The starting design is an 86-residue helical minibinder that rests its third and fifth helices against the target, a DUF2384 domain-containing protein from Gammaproteobacteria.

Target: MVHRLTDPFSSLQRLSQSVVQAGEMLGLYRAEVARLLGLQCEDVGALFEGRNLLVEGSDAWDRAEQFIRLYQALHERMEGDGVRMYHWLRAESGEFGSSPFLLMVDEGRLADVLAYLEQG

Starting design: MTIEELREELEKAKREKKFIELIEILSEAMEKEESQDIKDEIYNLAVEAAKAIASSGFSPEEKEELKEEFKKKLPDIGDAIALRIR

Predicted starting complex, target first:
Amino acid sequence: MVHRLTDPFSSLQRLSQSVVQAGEMLGLYRAEVARLLGLQCEDVGALFEGRNLLVEGSDAWDRAEQFIRLYQALHERMEGDGVRMYHWLRAESGEFGSSPFLLMVDEGRLADVLAYLEQG
Amino acid sequence: MTIEELREELEKAKREKKFIELIEILSEAMEKEESQDIKDEIYNLAVEAAKAIASSGFSPEEKEELKEEFKKKLPDIGDAIALRIR
């Protein structure tokens, strides 16, 4: 059972910490989190090491909110089963012709994966 | 090697379609590097290499061999990199 995030939208510190936690729970490397947020490797390194916070109003901040919503929706759909969440992200989808992982990490389609998960 | 030198090796591998040497070069760079920021940059170069392999007209058998080489030589990231060799 992977953890629910604690108050991820209550502050920039909580959002920043939640991104790191969600990335770790989903088995994402720092470089993969950097790619999905549109950050340089140095900037994501600072985020993971607690040296900096996400910048409110930045593109990375907007993507971080989407990523956290994605984690919450996936966690709910998979009943907190980290193995199911990990495999769902990386399994090729016939509907997309790719995996959700590649869509969000390489193709800039984080919002599309989120919309799919949030449709009821 | 610097990231600039590694990028030059990537471009050479793309021109010559010789990715086994490149994967070895990336593996050695990853093992010797202590900076996590630089390791993350090497990850991105490996992704570019995998995408180039996918688009370079290799046979399915050749692609499988290259996927296995990434997994063998870059064990921490190779599974993720191989996802791009479609």
């Amino acid at each position: 059972m992977v953890h629910r995030l604690t108050d991820p939208f209550s502050s920039l510190q909580r959002l920043s910490q939640s991104v790191v936690q969600a990335g770790e729970m989903l088995g994402l490397y720092r470089a993969e989190v950097a790619r999905l947020l549109g950050l340089q490797c140095e900037d994501v390194g600072a985020l993971f090491e607690g040296r900096n916070l996400l910048v409110e109003g930045s593109d990375a901040w907007d993507r971080a909110e989407q990523f956290i919503r994605l984690y919450q929706a996936l966690h709910e759909r998979m009943e907190g089963d980290g193995v199911r969440m990990y495999h769902w992200l990386r399994a090729e989808s016939g509907e997309f012709g790719s995996s959700p992982f590649l869509l969000m990490v390489d193709e800039g389609r984080l919002a599309d994966v989120l919309a799919y998960l949030e449709q009821g | 090697m610097t990231i600039e030198e590694l990028r030059e090796e990537l471009e050479k591998a793309k021109r010559e379609k010789k990715f086994i040497e490149l994967i070895e070069i990336l593996s050695e760079a990853m093992e010797k590097e202590e900076s996590q920021d630089i390791k993350d940059e090497i990850y991105n170069l490996a992704v570019e290499a995998a995408k180039a392999i996918a688009s370079s007209g290799f046979s399915p058998e050749e692609k499988e061999e290259l996927k296995e080489e990434f997994k063998k030589k870059l064990p921490d990231i190779g599974d993720a990199i191989a996802l791009r060799i479609r």

On the binder's helix 3, D37 and D40 form salt bridges with target R30, E41 touches target C41, and Y43 and N44 hydrogen-bond to target E32 and R35, respectively. On helix 5, L83 lies against target R90 and F101, while R84 pairs with target D106. Loop residues D76 and I77 meet target Y29.

All structures and outcomes here are inferred from computer predictions, not measured. Each mutant is compared with the parent, the best design so far, and residues belong to the binder unless labelled as the target's.

## Mutant 1

Q: What do Q36R and D40E in helix 3 do alongside the loop substitution D76H?

A: They are predicted to weaken binding greatly. R36 brings a positive charge next to target R30, which loses its salt bridges to positions 37 and 40. H76 also gives up a backbone hydrogen bond to target Y29. Any of these changes could contribute.

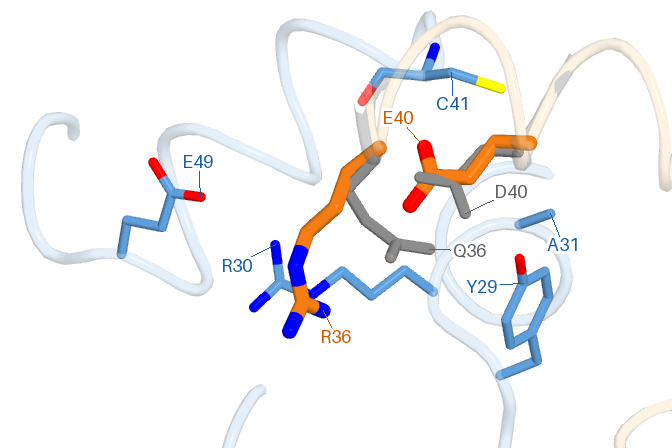
D40E and Q36R near target Y29, R30, A31 and C41, with old side chains gray, new ones orange and target residues blue. Each close-up shows one of several predicted models, with close polar atoms joined by dashes; the discussion ignores those that don't recur across predictions.

## Mutant 2

Q: How do V47Q in helix 3 and A80N in helix 5 fare?

A: This mutant is a poorer predicted binder. Both original side chains only graze the target. Q47 now hydrogen-bonds to target D106, and N80 to target E32, R90 and the G27 backbone, while D76 loses its bond to target Y29. The new bonds may not repay the cost of stripping water from polar groups.

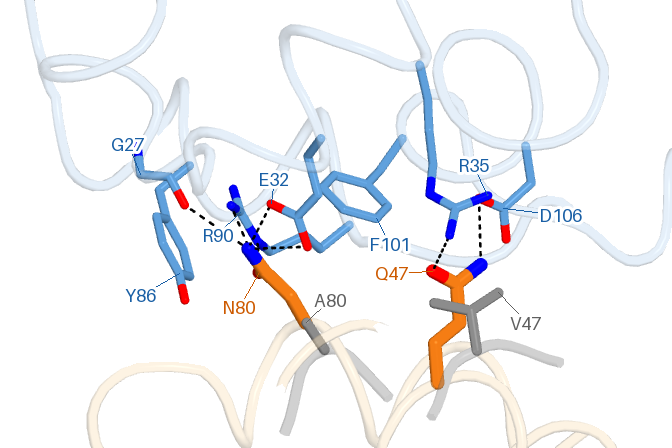
A80N and V47Q among target G27, E32, R90 and D106.

## Mutant 3

Q: What about V47A and A80D at the same positions?

A: The pair is predicted to improve binding and is carried forward. A47 makes no lasting contact, while D80 reaches target F101 and forms a salt bridge with target R90. That bridge plausibly outweighs repulsion from nearby target E32, although neither substitution is tested alone.

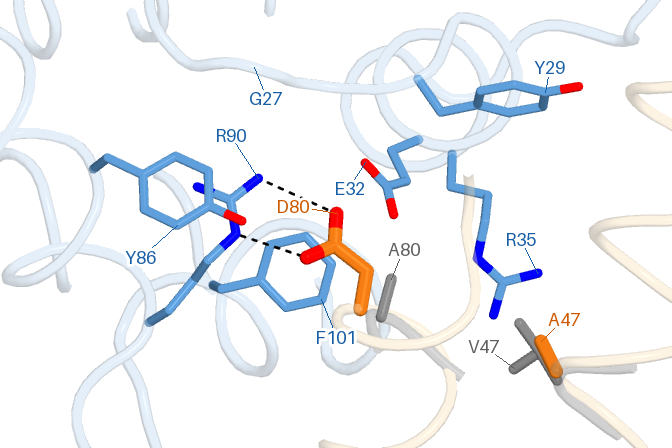
A80D and V47A with target E32, R35, R90 and F101.

## Mutant 4

Q: What happens when K39W and D40F put aromatic rings on helix 3?

A: The mutant scores far below the parent. W39, like the lysine, only brushes the target. F40 still meets target A31 and C41 but has no charge to offer target R30. The binder shifts, and Q36 and D37 lose their hold on that arginine too.

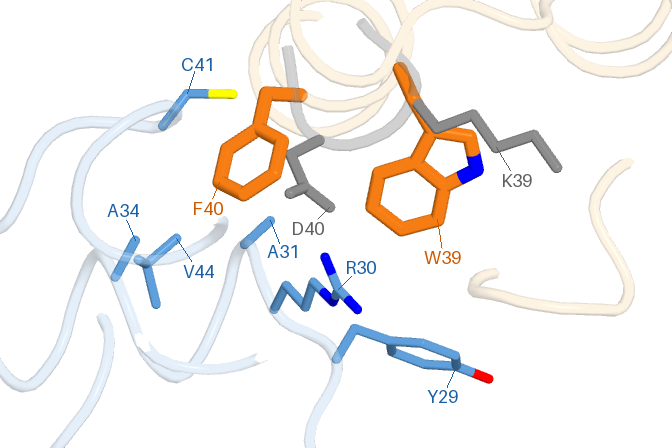
D40F and K39W beside target Y29, R30, A31 and C41.

## Mutant 5

Q: How does D37R in helix 3 combine with I77M in the loop?

A: The result is expected to be a weaker binder. Reversing the charge at 37 removes its salt bridge to target R30, and D40 loses both its own bridge and its contact with target A31. M77 adds a backbone hydrogen bond to target Y29, apparently too little to compensate.

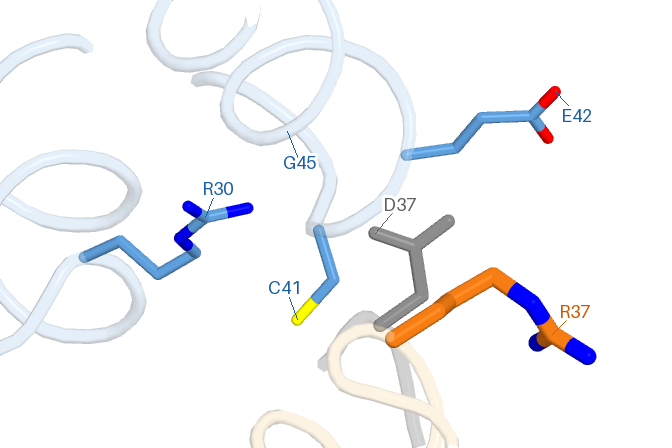
D37R near target R30, C41 and E42.

## Mutant 6

Q: What follows from K39V and E41W, both in helix 3?

A: Predicted binding is much weaker. In the parent, K39 skims target Y29 and E41 rests on target C41. Tryptophan may be too bulky at 41, but the mutant cannot be placed reliably, so its contacts are unknown.

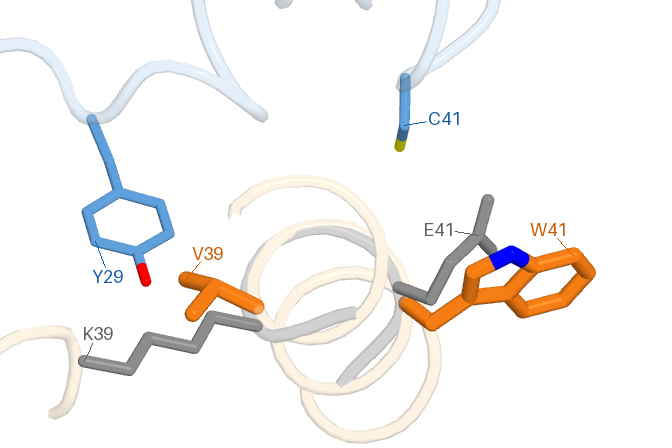
E41W and K39V laid onto the parent's pose, by target Y29 and C41.

## Mutant 7

Q: What does Q36R do when paired with the loop substitution I77N?

A: The mutant scores about level with the parent, which is kept. N77 preserves the contact with target Y29. R36 loses glutamine's hydrogen bond to that tyrosine and sits by target R30, whose bridges to D37 and D40 disappear. A new bridge from R84 to target E32 may offset these losses.

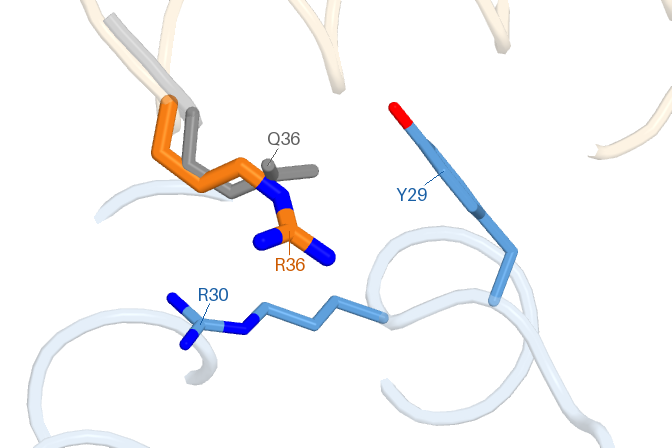
Q36R next to target Y29 and R30.

## Mutant 8

Q: How about M30I in helix 2, with D80E and R84M in helix 5?

A: Together they are predicted to impair binding severely, and no dependable arrangement emerges. M30 has only a glancing contact in the parent. Methionine cannot reproduce R84's salt bridge to target D106, and the longer acid at 80 may fit less well beside target R90.

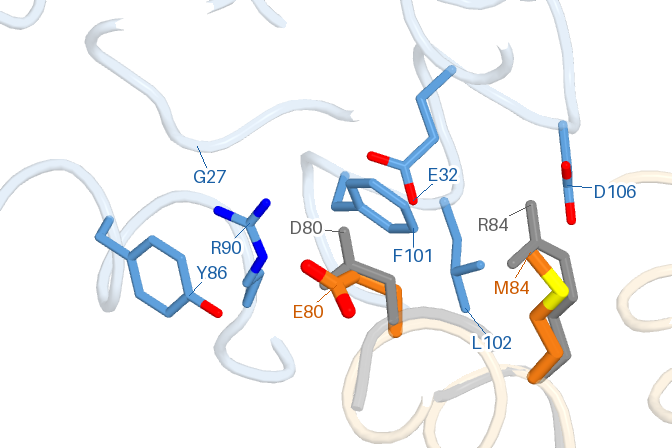
D80E and R84M overlaid on the parent's pose, near target R90, F101 and D106.

## Mutant 9

Q: What is the effect of E41F and K51R along helix 3?

A: This is a far poorer predicted binder, with an uncertain position on the target. K51R retains a positive charge at the fringe of the site, near target D106. Replacing an acid with a ring beside target C41 is the more drastic change, though either could matter.

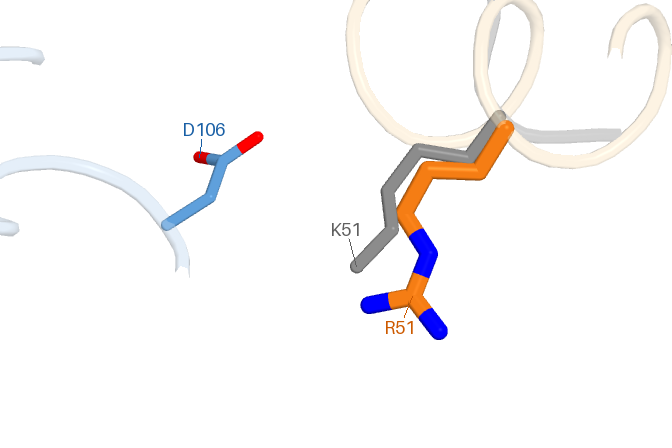
K51R superimposed on the parent's pose, with target D106.

## Mutant 10

Q: What if E41L and Y43F make helix 3 less polar?

A: Binding is predicted to weaken sharply, and the model finds no convincing placement. The parent's Y43 nestles against target Y29, A31 and E32 and hydrogen-bonds to that glutamate. Phenylalanine lacks the hydroxyl for this bond, a plausible cost on top of changing the residue beside target C41.

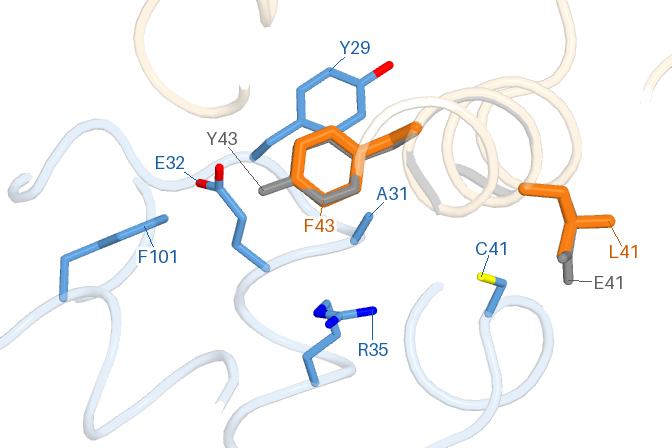
Y43F and E41L on the parent's pose, among target Y29, A31, E32 and C41.

## Mutant 11

Q: How does helix 3 respond to D37I and D40E?

A: The mutant scores far below the parent. Both original aspartates pair with target R30. Isoleucine cannot, and glutamate may carry its charge too far out, but the modelled complex is too uncertain to confirm this.

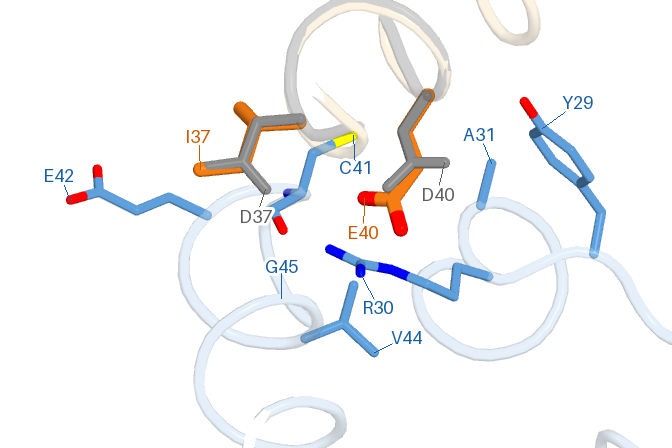
D40E and D37I mapped onto the parent's pose, near target R30, A31 and C41.

## Mutant 12

Q: What comes of S27G in helix 2 and E65K in helix 4?

A: They are predicted to strengthen binding, and this mutant becomes the parent. Neither position holds a contact with the target before or after, so the contacts do not explain the gain.

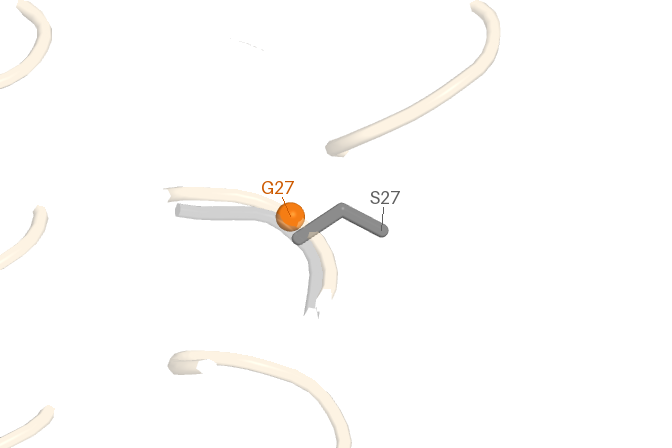
S27G, with no target residue close enough to show.

## Mutant 13

Q: Where do D37E and E41P in helix 3 leave the design?

A: It is expected to be a much weaker binder. E37 keeps the charge but loses the salt bridge to target R30. P41 still touches target C41, yet proline lacks the backbone NH used in helical hydrogen bonding and may distort this stretch.

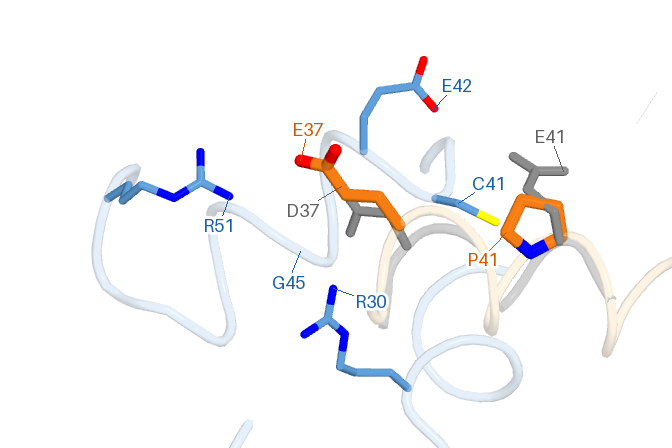
D37E and E41P beside target R30, C41 and E42.

## Mutant 14

Q: What do Q36R and Y43F in helix 3 do together?

A: Predicted binding falls steeply, leaving no trustworthy picture of the complex. The substitutions remove the groups that hydrogen-bond to target Y29 and E32. Since mutant 7 tolerates Q36R, suspicion leans toward the missing tyrosine hydroxyl.

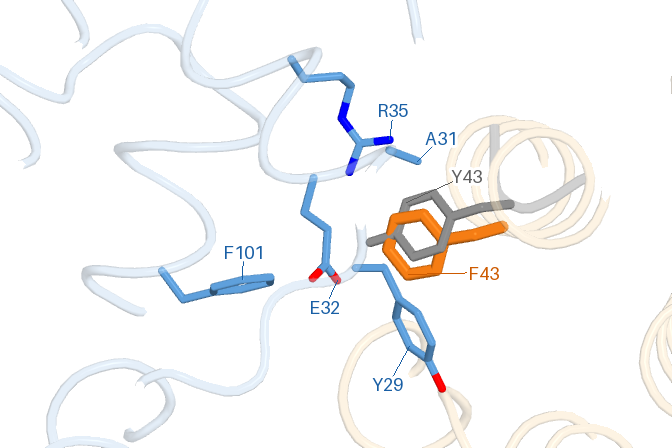
Y43F with target Y29, A31, E32 and R35.

## Mutant 15

Q: How do I3L in helix 1, D37T in helix 3 and E68R in helix 4 fare?

A: The mutant scores above the parent, and all three are kept. T37 trades the salt bridge with target R30 for contacts with target C41 and E42, and D40's bridge goes too. A small neutral residue may suit a spot so near the target's acidic E42. Positions 3 and 68 stay off the interface, though they could contribute indirectly.

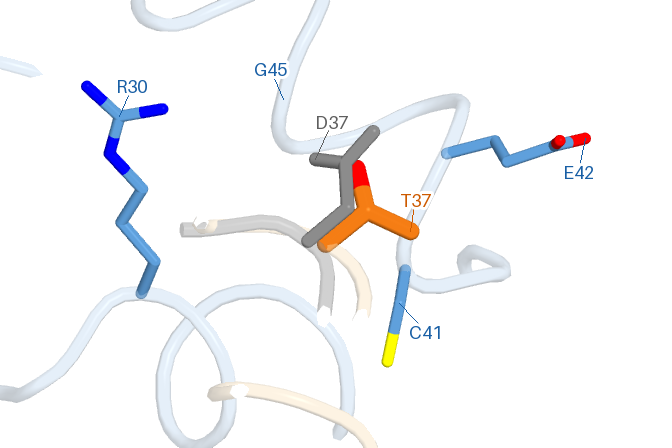
D37T near target R30, C41 and E42.

## Mutant 16

Q: What happens when N44D joins Q36R on helix 3?

A: The pair is predicted to impair binding greatly. D44 turns a hydrogen bond with target R35 into a salt bridge, while R36 places like charge beside target R30. Mutant 7 tolerates that repulsion, so the contacts leave the size of the drop unexplained.

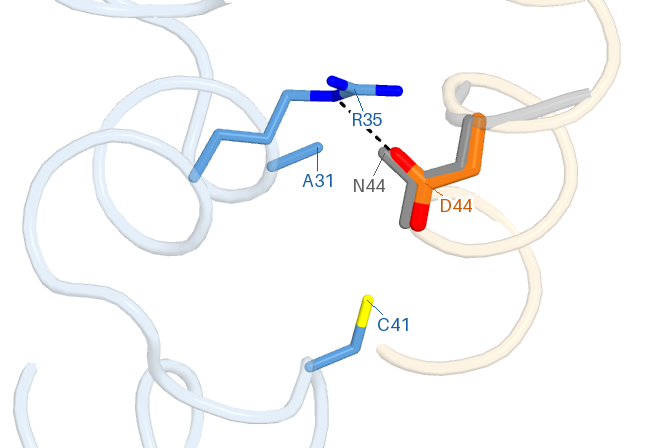
N44D alongside target A31, R35 and C41.

## Mutant 17

Q: What about K39L in helix 3, I77Y in the loop and D80E in helix 5?

A: This is a much poorer predicted binder. Position 39 stays clear of the target, Y77 still meets target Y29, and E80 keeps the bridge to target R90 while also reaching target Y29. Elsewhere, D40 slips off target R30 and K51 nears the positive target R35. The larger side chains may nudge helix 3 out of place.

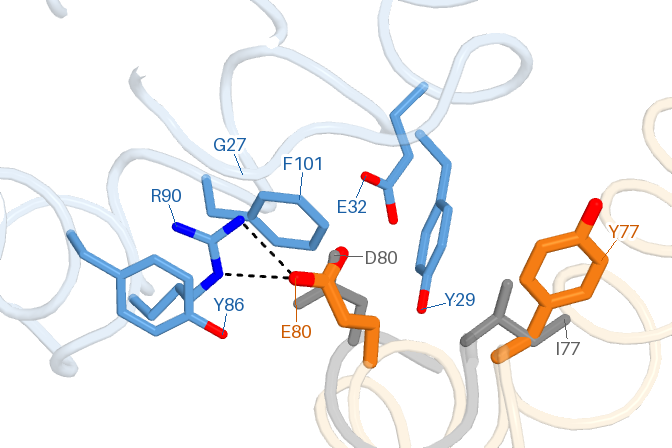
D80E and I77Y among target Y29, E32, R90 and F101.

## Mutant 18

Q: What do M30Q in helix 2 and K51A in helix 3 change?

A: Binding is expected to be far weaker, and the binder's placement becomes doubtful. In the parent, M30 has no lasting target contact and K51 only grazes target D106, so direct contacts offer little explanation.

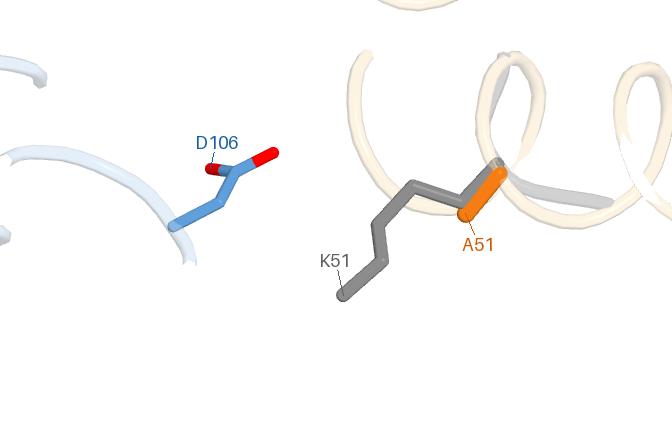
K51A laid onto the parent's pose, by target D106.

## Mutant 19

Q: How do D40L in helix 3 and L83I in helix 5 turn out?

A: The mutant scores far below the parent and cannot be positioned with confidence. Leucine removes the acid that lies against target R30, A31 and C41. Isoleucine branches closer to the backbone than L83 and may fit target R90 and F101 less well.

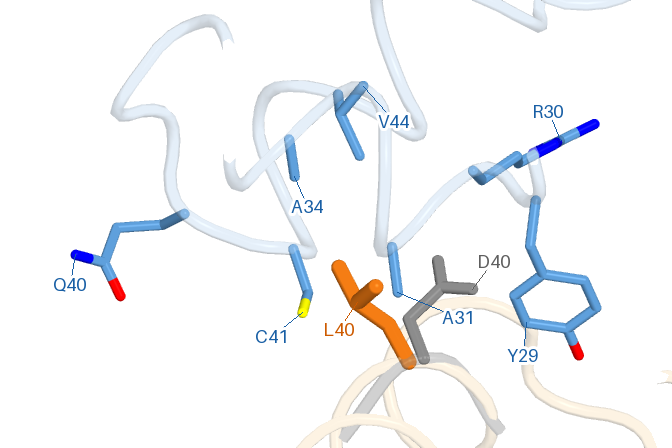
D40L overlaid on the parent's pose, near target R30, A31 and C41.

## What the target favors

The best design is mutant 15, which carries I3L, S27G, D37T, V47A, E65K, E68R and A80D. It is a far better predicted binder than the starting design, and its interface is modelled with confidence.

Final design: MTLEELREELEKAKREKKFIELIEILGEAMEKEESQTIKDEIYNLAAEAAKAIASSGFSPEEKEKLKREFKKKLPDIGDDIALRIR

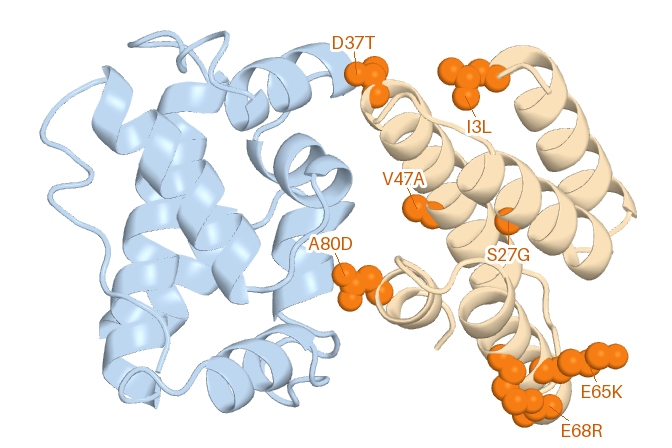
The final complex, with the target pale blue, the binder pale orange and side chains that differ from the start as orange spheres.

On helix 3, the predictions favor a short acid at 40 against target R30, A31 and C41, and glutamate at 41 beside that cysteine. They also favor tyrosine at 43 and asparagine at 44, hydrogen-bonded to target E32 and R35. Small, neutral threonine suits 37, and salt bridges to target R30 appear dispensable, since the final design has none.

On helix 5, the preferred set is aspartate at 80 for target R90, leucine at 83 against target R90 and F101, and arginine at 84 for target D106. In the flanking loops, I77 covers target Y29, and R86 hydrogen-bonds to target S98 and the G97 backbone.

The predictions argue against larger side chains at 40, hydrophobic residues or proline at 41, phenylalanine at 43 and glutamate at 80. Mutants that alter M30, K39 or K51 also fare poorly, despite how little those residues touch the target. Because every substitution comes with others, these are patterns across mutants rather than isolated effects, and extra hydrogen bonds or salt bridges do not guarantee a better predicted binder.